Researcher: The site on this bacterial acylphosphatase poses a mixed chemical problem. Its strands and an adjoining loop expose greasy and aromatic side chains among charged and polar ones, so a binder must cover the former without stranding the latter away from water. Our starting point is a 75-residue minibinder.

The target sequence is: MKRAEIIVNGLVQGVGFRYYVLRHAQKLGLKGYVKNLFSGEVLTVVEGEEYKIEELFNLIKIGPPMSDVKNAFIKWFEPKNEFTKFEIRY

The starting binder, our first parent sequence, is: NEEEEFIKILKKWIKKMKKDKKMDVIYEAKNEEEAKRMHKVGKKYLKEKGLFKDYWVMARESDSGKWEILLVSDN

The predicted pose of the binder on its target:
Amino acid sequence: MKRAEIIVNGLVQGVGFRYYVLRHAQKLGLKGYVKNLFSGEVLTVVEGEEYKIEELFNLIKIGPPMSDVKNAFIKWFEPKNEFTKFEIRY
Amino acid sequence: NEEEEFIKILKKWIKKMKKDKKMDVIYEAKNEEEAKRMHKVGKKYLKEKGLFKDYWVMARESDSGKWEILLVSDN
């Protein structure tokens, strides 16, 4: 069990990014959330197995077809085990 | 003024991060309006100093309801 926060900037809002993350995180069995930040980034907070989080990060770096990820960053934390699902937050 | 104090804080964090891959909360705003203001100030400072490639500033409401300004170094 690991926890991470993943941040991307670039053309990442208004291009279906949050649904892309939701779909992949759910398929990987990861829990947490994804949201748009008012400063223009997409934030993903995720808990699960480390290698699955790493796979999600690689997918996030690619992004959906209409996106353009300029920068991507991941920070690791101690798990809080606080999520029961993966969801989009607003 | 408040914006000058924020820029002093931002400068200290830039020196501390040394262009390593890091992300930290550097400032806690009192409310959303202050968070938006300081984010704009930080973004303008980074652009004017030619640091926008190496650093970016972002703002969020944390899960605990705190308004946070974060600095990311990504080299």

Modeller: All the structures and binding outcomes here are computed, not measured. Each design is compared with the parent sequence, meaning the best one so far.

Researcher: Is replacing binder Trp56 with Phe enhancing, neutral or detrimental for affinity?

Modeller: Detrimental, by prediction. Trp56, on the binder's second strand, rests against target Asn71 and Phe73. With Phe there is no dependable model of the complex. The smaller ring may cover too little of that surface.

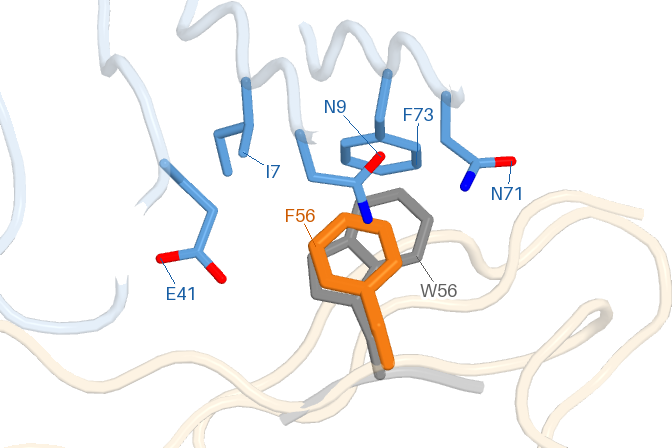
Binder Trp56 to Phe near target Asn71 and Phe73, with the old side chain gray, the new one orange and target residues blue. Here and below, any dashes link polar atoms that lie close in one sampled model; a bond that most other predictions lack is treated as absent in the text.

Researcher: Does Trp56 to Thr leave binding intact?

Modeller: No, it is predicted to impair binding severely, and the binder's placement becomes uncertain. Threonine generally suits strands, but it is probably too short to reach across target Asn71 and Phe73.

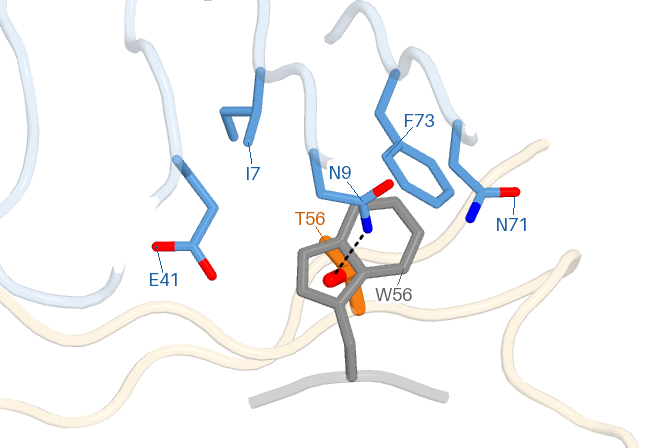
Binder Trp56 to Thr, with target Ile7, Asn71 and Phe73.

Researcher: Is binding better after Lys21 to Tyr, or not?

Modeller: Not better; predicted binding is worse. This binder loop lysine only grazes target Phe73. A tyrosine could in principle stack on that ring, but no clear binding arrangement emerges, and so faint an original contact doesn't explain the loss.

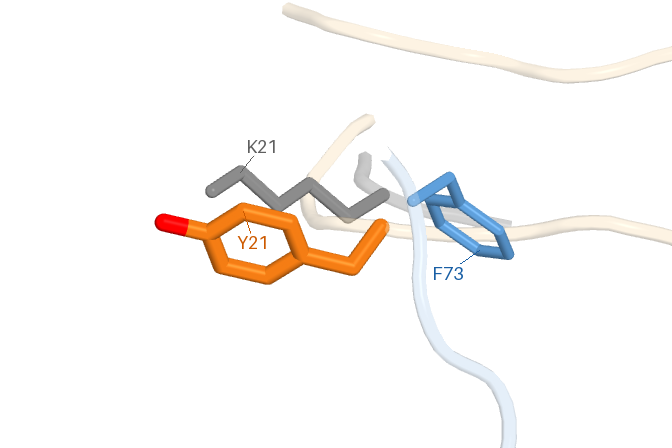
Binder Lys21 to Tyr beside target Phe73.

Researcher: How would you classify the effect of Val72 to Glu?

Modeller: Detrimental to computed affinity. Val72, on the binder's third strand, lies against target Phe73, and the Glu design cannot be placed reliably. A carboxylate is costly to strip of water and is probably a poor partner for that ring.

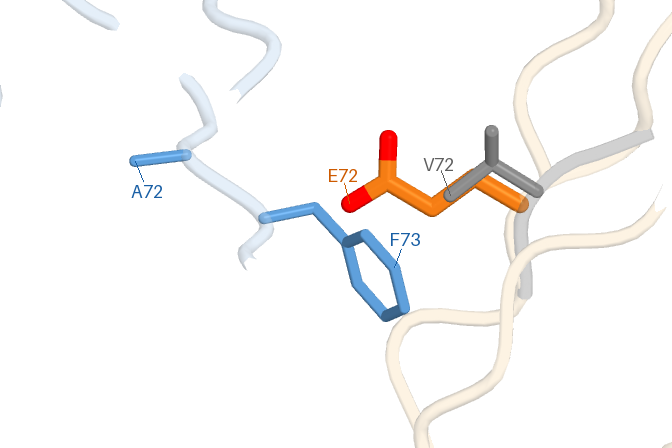
Binder Val72 to Glu, with target Ala72 and Phe73.

Researcher: Does binding hold up after Asp63 to Leu?

Modeller: No, it is expected to weaken. Asp63, in a binder loop, hydrogen bonds to target Tyr33. Leucine's side chain cannot do that, which may be the cause, though its own contacts are too uncertain to describe.

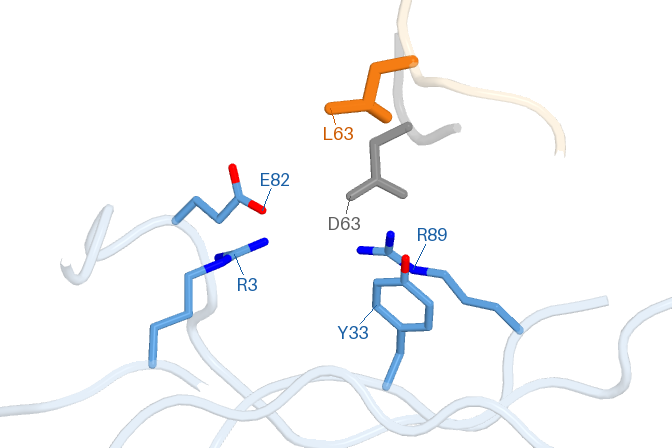
Binder Asp63 to Leu, with target Arg3, Tyr33 and Arg89.

Researcher: Is binding any better with Trp56 to Ser?

Modeller: No, it's worse in the prediction, with no convincing bound structure. Serine's small polar side chain presumably leaves bare the patch of target Asn71 and Phe73 that tryptophan covers.

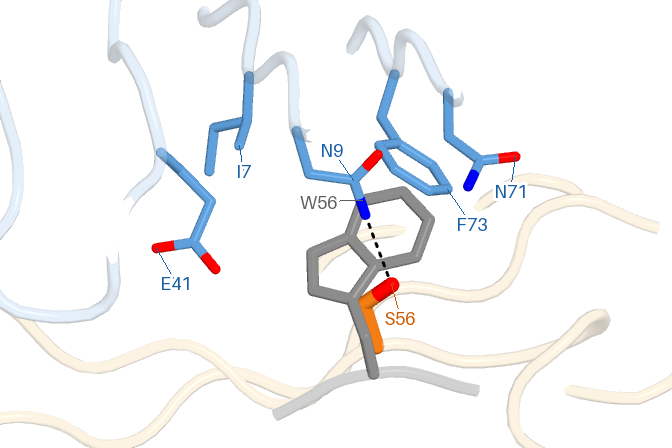
Binder Trp56 to Ser, with target Ile7, Asn71 and Phe73.

Researcher: Is Trp56 to Tyr enhancing, neutral or detrimental?

Modeller: Detrimental to modelled binding, and the geometry of the complex is unresolved. As with Phe, being aromatic seems insufficient against target Asn71 and Phe73. The breadth of tryptophan's fused rings may be what matters.

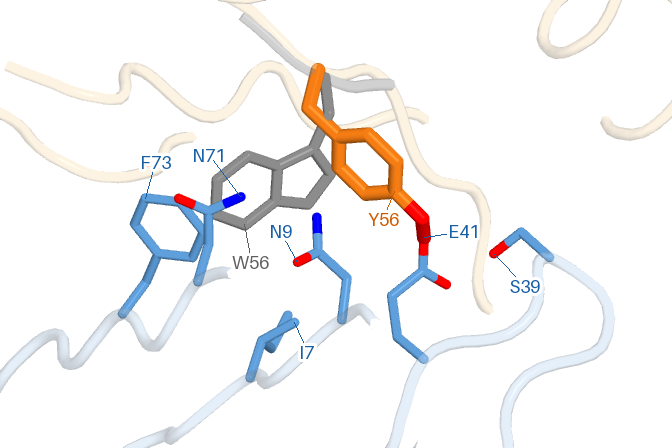
Binder Trp56 to Tyr, with target Glu41, Asn71 and Phe73.

Researcher: Does Trp56 to Asn preserve binding?

Modeller: No, it impairs predicted binding. An amide could conceivably hydrogen bond with target Asn71, but there is no trustworthy structure to support that, and it offers far less packing surface than tryptophan.

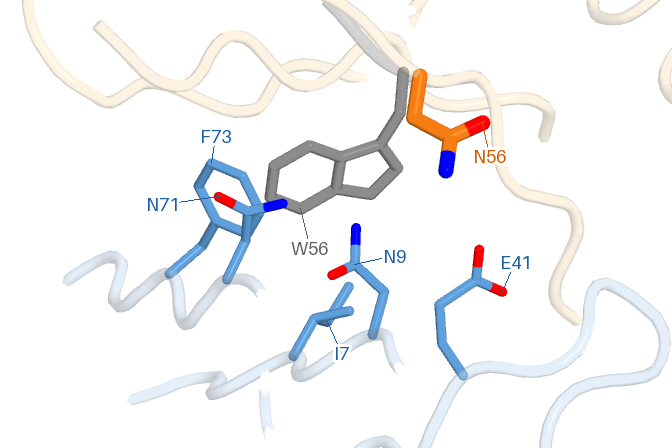
Binder Trp56 to Asn, with target Asn9, Asn71 and Phe73.

Researcher: Does Met23 to Lys make binding better, or not?

Modeller: It makes computed binding worse. Met23, on the binder's first strand, nestles against target Ile7, Phe73 and Lys75, with a backbone hydrogen bond to that lysine. The new design has no well-defined docking position. I suspect a positive charge sits badly on a greasy patch beside another positive charge.

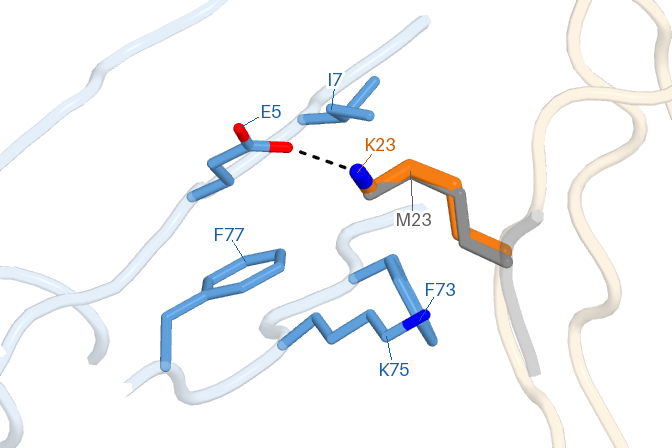
Binder Met23 to Lys, with target Ile7, Phe73 and Lys75.

Researcher: Which way does Met58 to Asn move affinity?

Modeller: Downward, by prediction. Met58, on the binder's second strand, contacts target Ile7 and Glu41. Asparagine is shorter and more polar, so it likely serves Ile7 poorly, although where this design sits is unclear. The parent sequence is still the starting one.

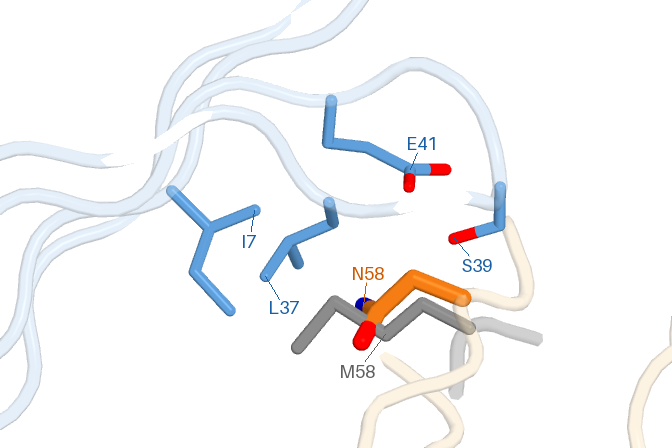
Binder Met58 to Asn, with target Ile7 and Glu41.

Researcher: Is binding left intact by Trp56 to Gln?

Modeller: No, modelled binding suffers, again without a reliable complex. Glutamine reaches farther than asparagine, yet apparently cannot stand in for a broad ring against target Asn71 and Phe73.

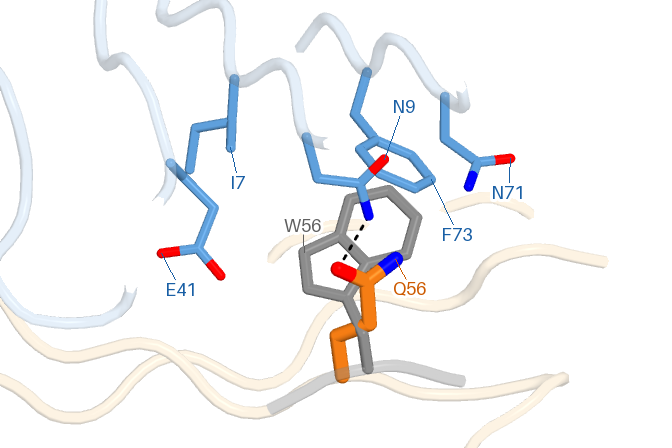
Binder Trp56 to Gln, with target Asn9, Asn71 and Phe73.

Researcher: Is binding better after Met58 to Phe?

Modeller: Yes, far better in the prediction, and this becomes the parent sequence. Phe58 keeps methionine's contacts with target Ile7 and Glu41 and adds Leu37, suggesting that the rigid ring bridges the hydrophobic side chains more fully.

The surroundings adjust too. Binder Ala35 meets target Phe38, and binder Asp63 forms a salt bridge with target Arg3. Binder Trp56 trades target Phe73 for Ile7, which binder Met23 releases.

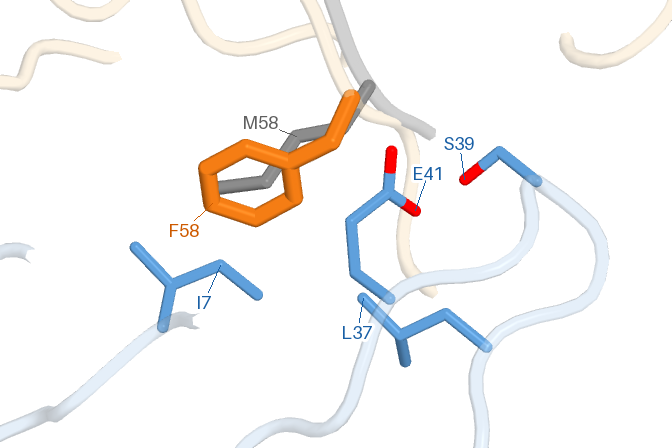
Binder Met58 to Phe, with target Ile7, Leu37 and Glu41.

Researcher: How do you classify Lys21 to Ile?

Modeller: Strongly detrimental to predicted affinity. Lysine brushes target Phe73, while isoleucine makes no consistent target contact, which hardly accounts for so large a drop. Since Tyr also does poorly, this binder loop may prefer a flexible, charged residue.

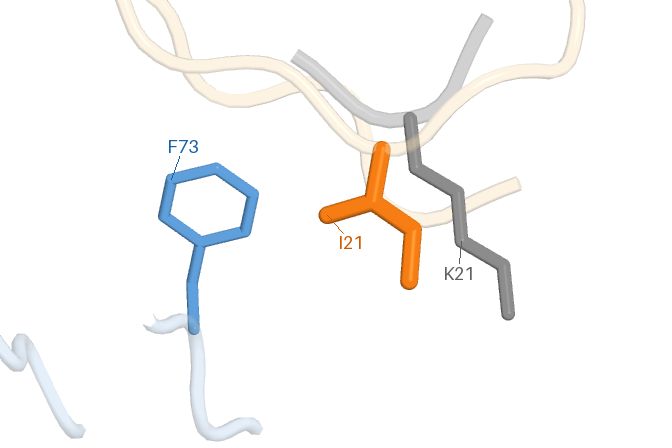
Binder Lys21 to Ile beside target Phe73.

Researcher: Does Phe58 to Tyr leave binding intact?

Modeller: No, it is predicted to weaken it. The ring still touches target Ile7, Leu37 and Glu41, and gains a hydrogen bond to Glu5. Binder Arg60 picks up target Leu43, and binder Asp63 gains a salt bridge to target Lys80 but loses its hydrogen bond to Tyr33. Binder Ala35 also leaves target Phe38. Those losses, or the cost of partly burying a hydroxyl, may outweigh the additions.

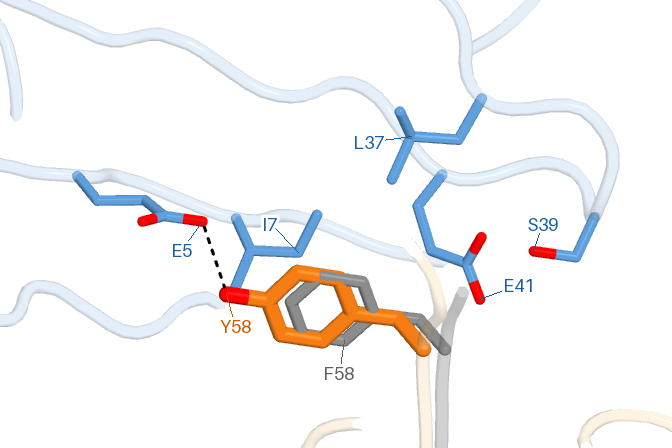
Binder Phe58 to Tyr, with target Glu5, Ile7, Leu37 and Glu41.

Researcher: Is binding better with Lys22 to Gly, or not?

Modeller: Better, as computed, so Gly22 joins the parent sequence. Either residue, on the binder's first strand, only skims target Phe73, so the contacts don't explain the gain. Glycine might let the backbone relax next to binder Met23.

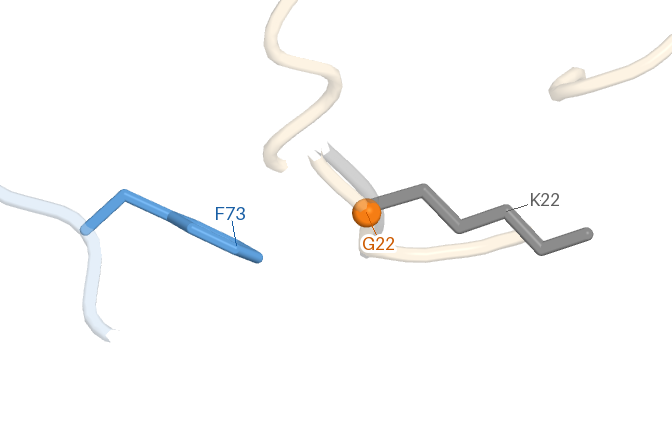
Binder Lys22 to Gly beside target Phe73.

Researcher: Is Ala59 to Gly enhancing, neutral or detrimental?

Modeller: Enhancing for predicted affinity, and it is carried forward. On the binder's second strand, alanine leans on target Phe38. Glycine instead shows a backbone hydrogen bond to target Ser39, one also present in the starting design. Binder Met23 regains target Ile7, while binder Asp63 loses its salt bridge to target Arg3. Removing the methyl may let the strand settle closer to the target loop.

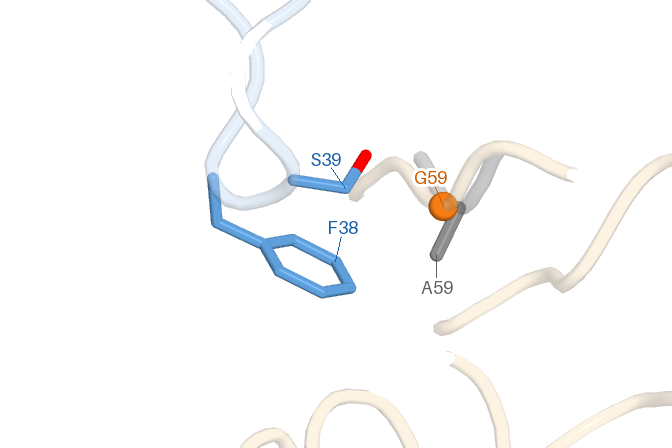
Binder Ala59 to Gly, with target Phe38 and Ser39.

Researcher: Does binding hold up after Gly22 to Trp?

Modeller: No, modelled binding declines. Despite its size, tryptophan makes only the same glancing contact with target Phe73. Meanwhile binder Met23 loses target Ile7, and binder Asp24 loses its salt bridge to target Lys75, so the bulk seems to disturb its neighbours.

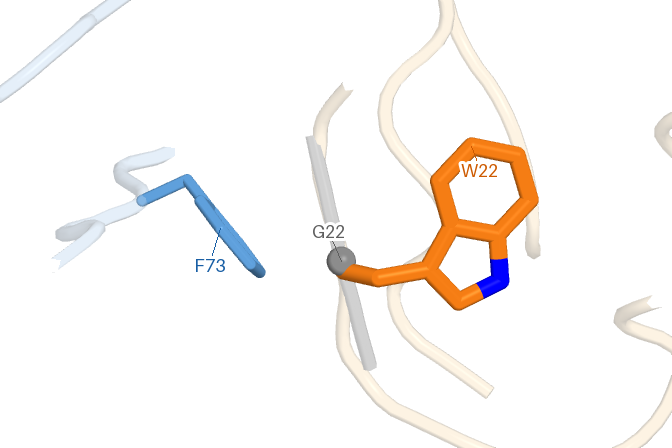
Binder Gly22 to Trp beside target Phe73.

Researcher: Is binding better after Gly59 to Tyr?

Modeller: No, it is expected to be far worse. Tyrosine keeps the backbone hydrogen bond to target Ser39 and also presses against that residue. But binder Ala35 and Lys36, on the second helix, come off target Phe38, and binder Asp63 no longer packs against target Tyr33. With Gly favored over both Ala and Tyr, space here appears tight.

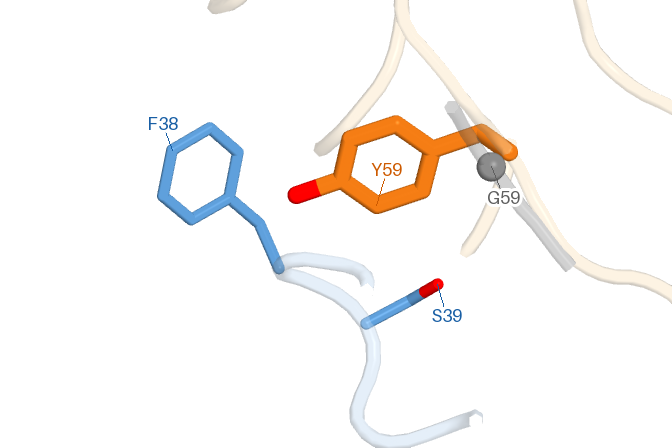
Binder Gly59 to Tyr, with target Phe38 and Ser39.

Researcher: How would you classify Arg60 to Ile?

Modeller: Strongly detrimental to computed affinity. Arg60, on the binder's second strand, lies along target Leu37 and forms a salt bridge with Glu5. Isoleucine keeps only the Leu37 contact. Binder Trp56 gains target Val8, but binder Met23 loses target Ile7, and binder Asp63 loses both its hydrogen bond and its packing with target Tyr33. The charge pair probably helps anchor this part of the interface.

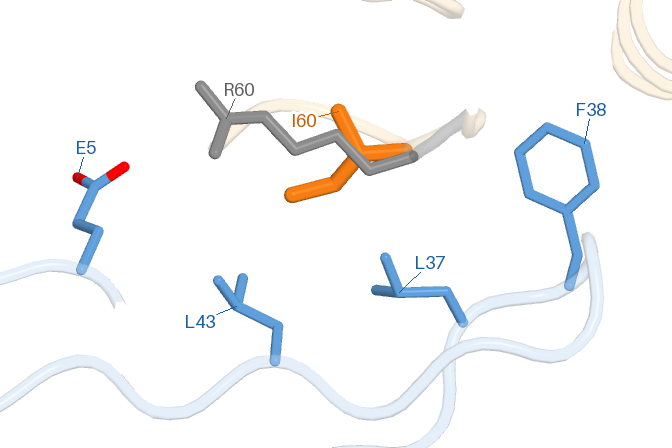
Binder Arg60 to Ile, with target Glu5 and Leu37.

Researcher: Which design is best overall?

Modeller: The one combining Met58 to Phe, Lys22 to Gly and Ala59 to Gly. Its predicted binding is far better than the starting design's, and its interface is modelled with confidence.

Its sequence is: NEEEEFIKILKKWIKKMKKDKGMDVIYEAKNEEEAKRMHKVGKKYLKEKGLFKDYWVFGRESDSGKWEILLVSDN

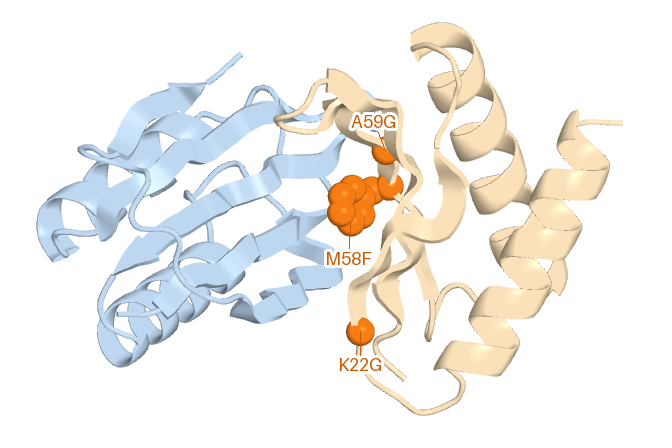
The whole final complex, with the target pale blue, the binder pale orange and the side chains that differ from the start as orange spheres.

Researcher: So what does this target want from a binder?

Modeller: The predictions favor broad, largely nonpolar cover for the target's strands: binder Phe58 over target Ile7, Leu37 and Glu41, binder Trp56 over target Ile7, Asn9 and Asn71, and binder Met23 and Val72 against target Phe73. Around that core they favor matched polar partners, with binder Arg60 at target Glu5 and binder Asp63 at target Tyr33. Binder Asp24 also pairs with target Lys75, and binder Ala35, Lys36 and Trp67 surround target Phe38, though no replacement tests those positions.

Elsewhere on the binder, the predictions favor glycine at 22 and 59 and lysine at 21. They argue against bulk at those glycines, anything smaller than tryptophan at 56, polar groups at 58, charges at 23 or 72, and hydrophobic substitutes for the charged residues at 21, 60 and 63.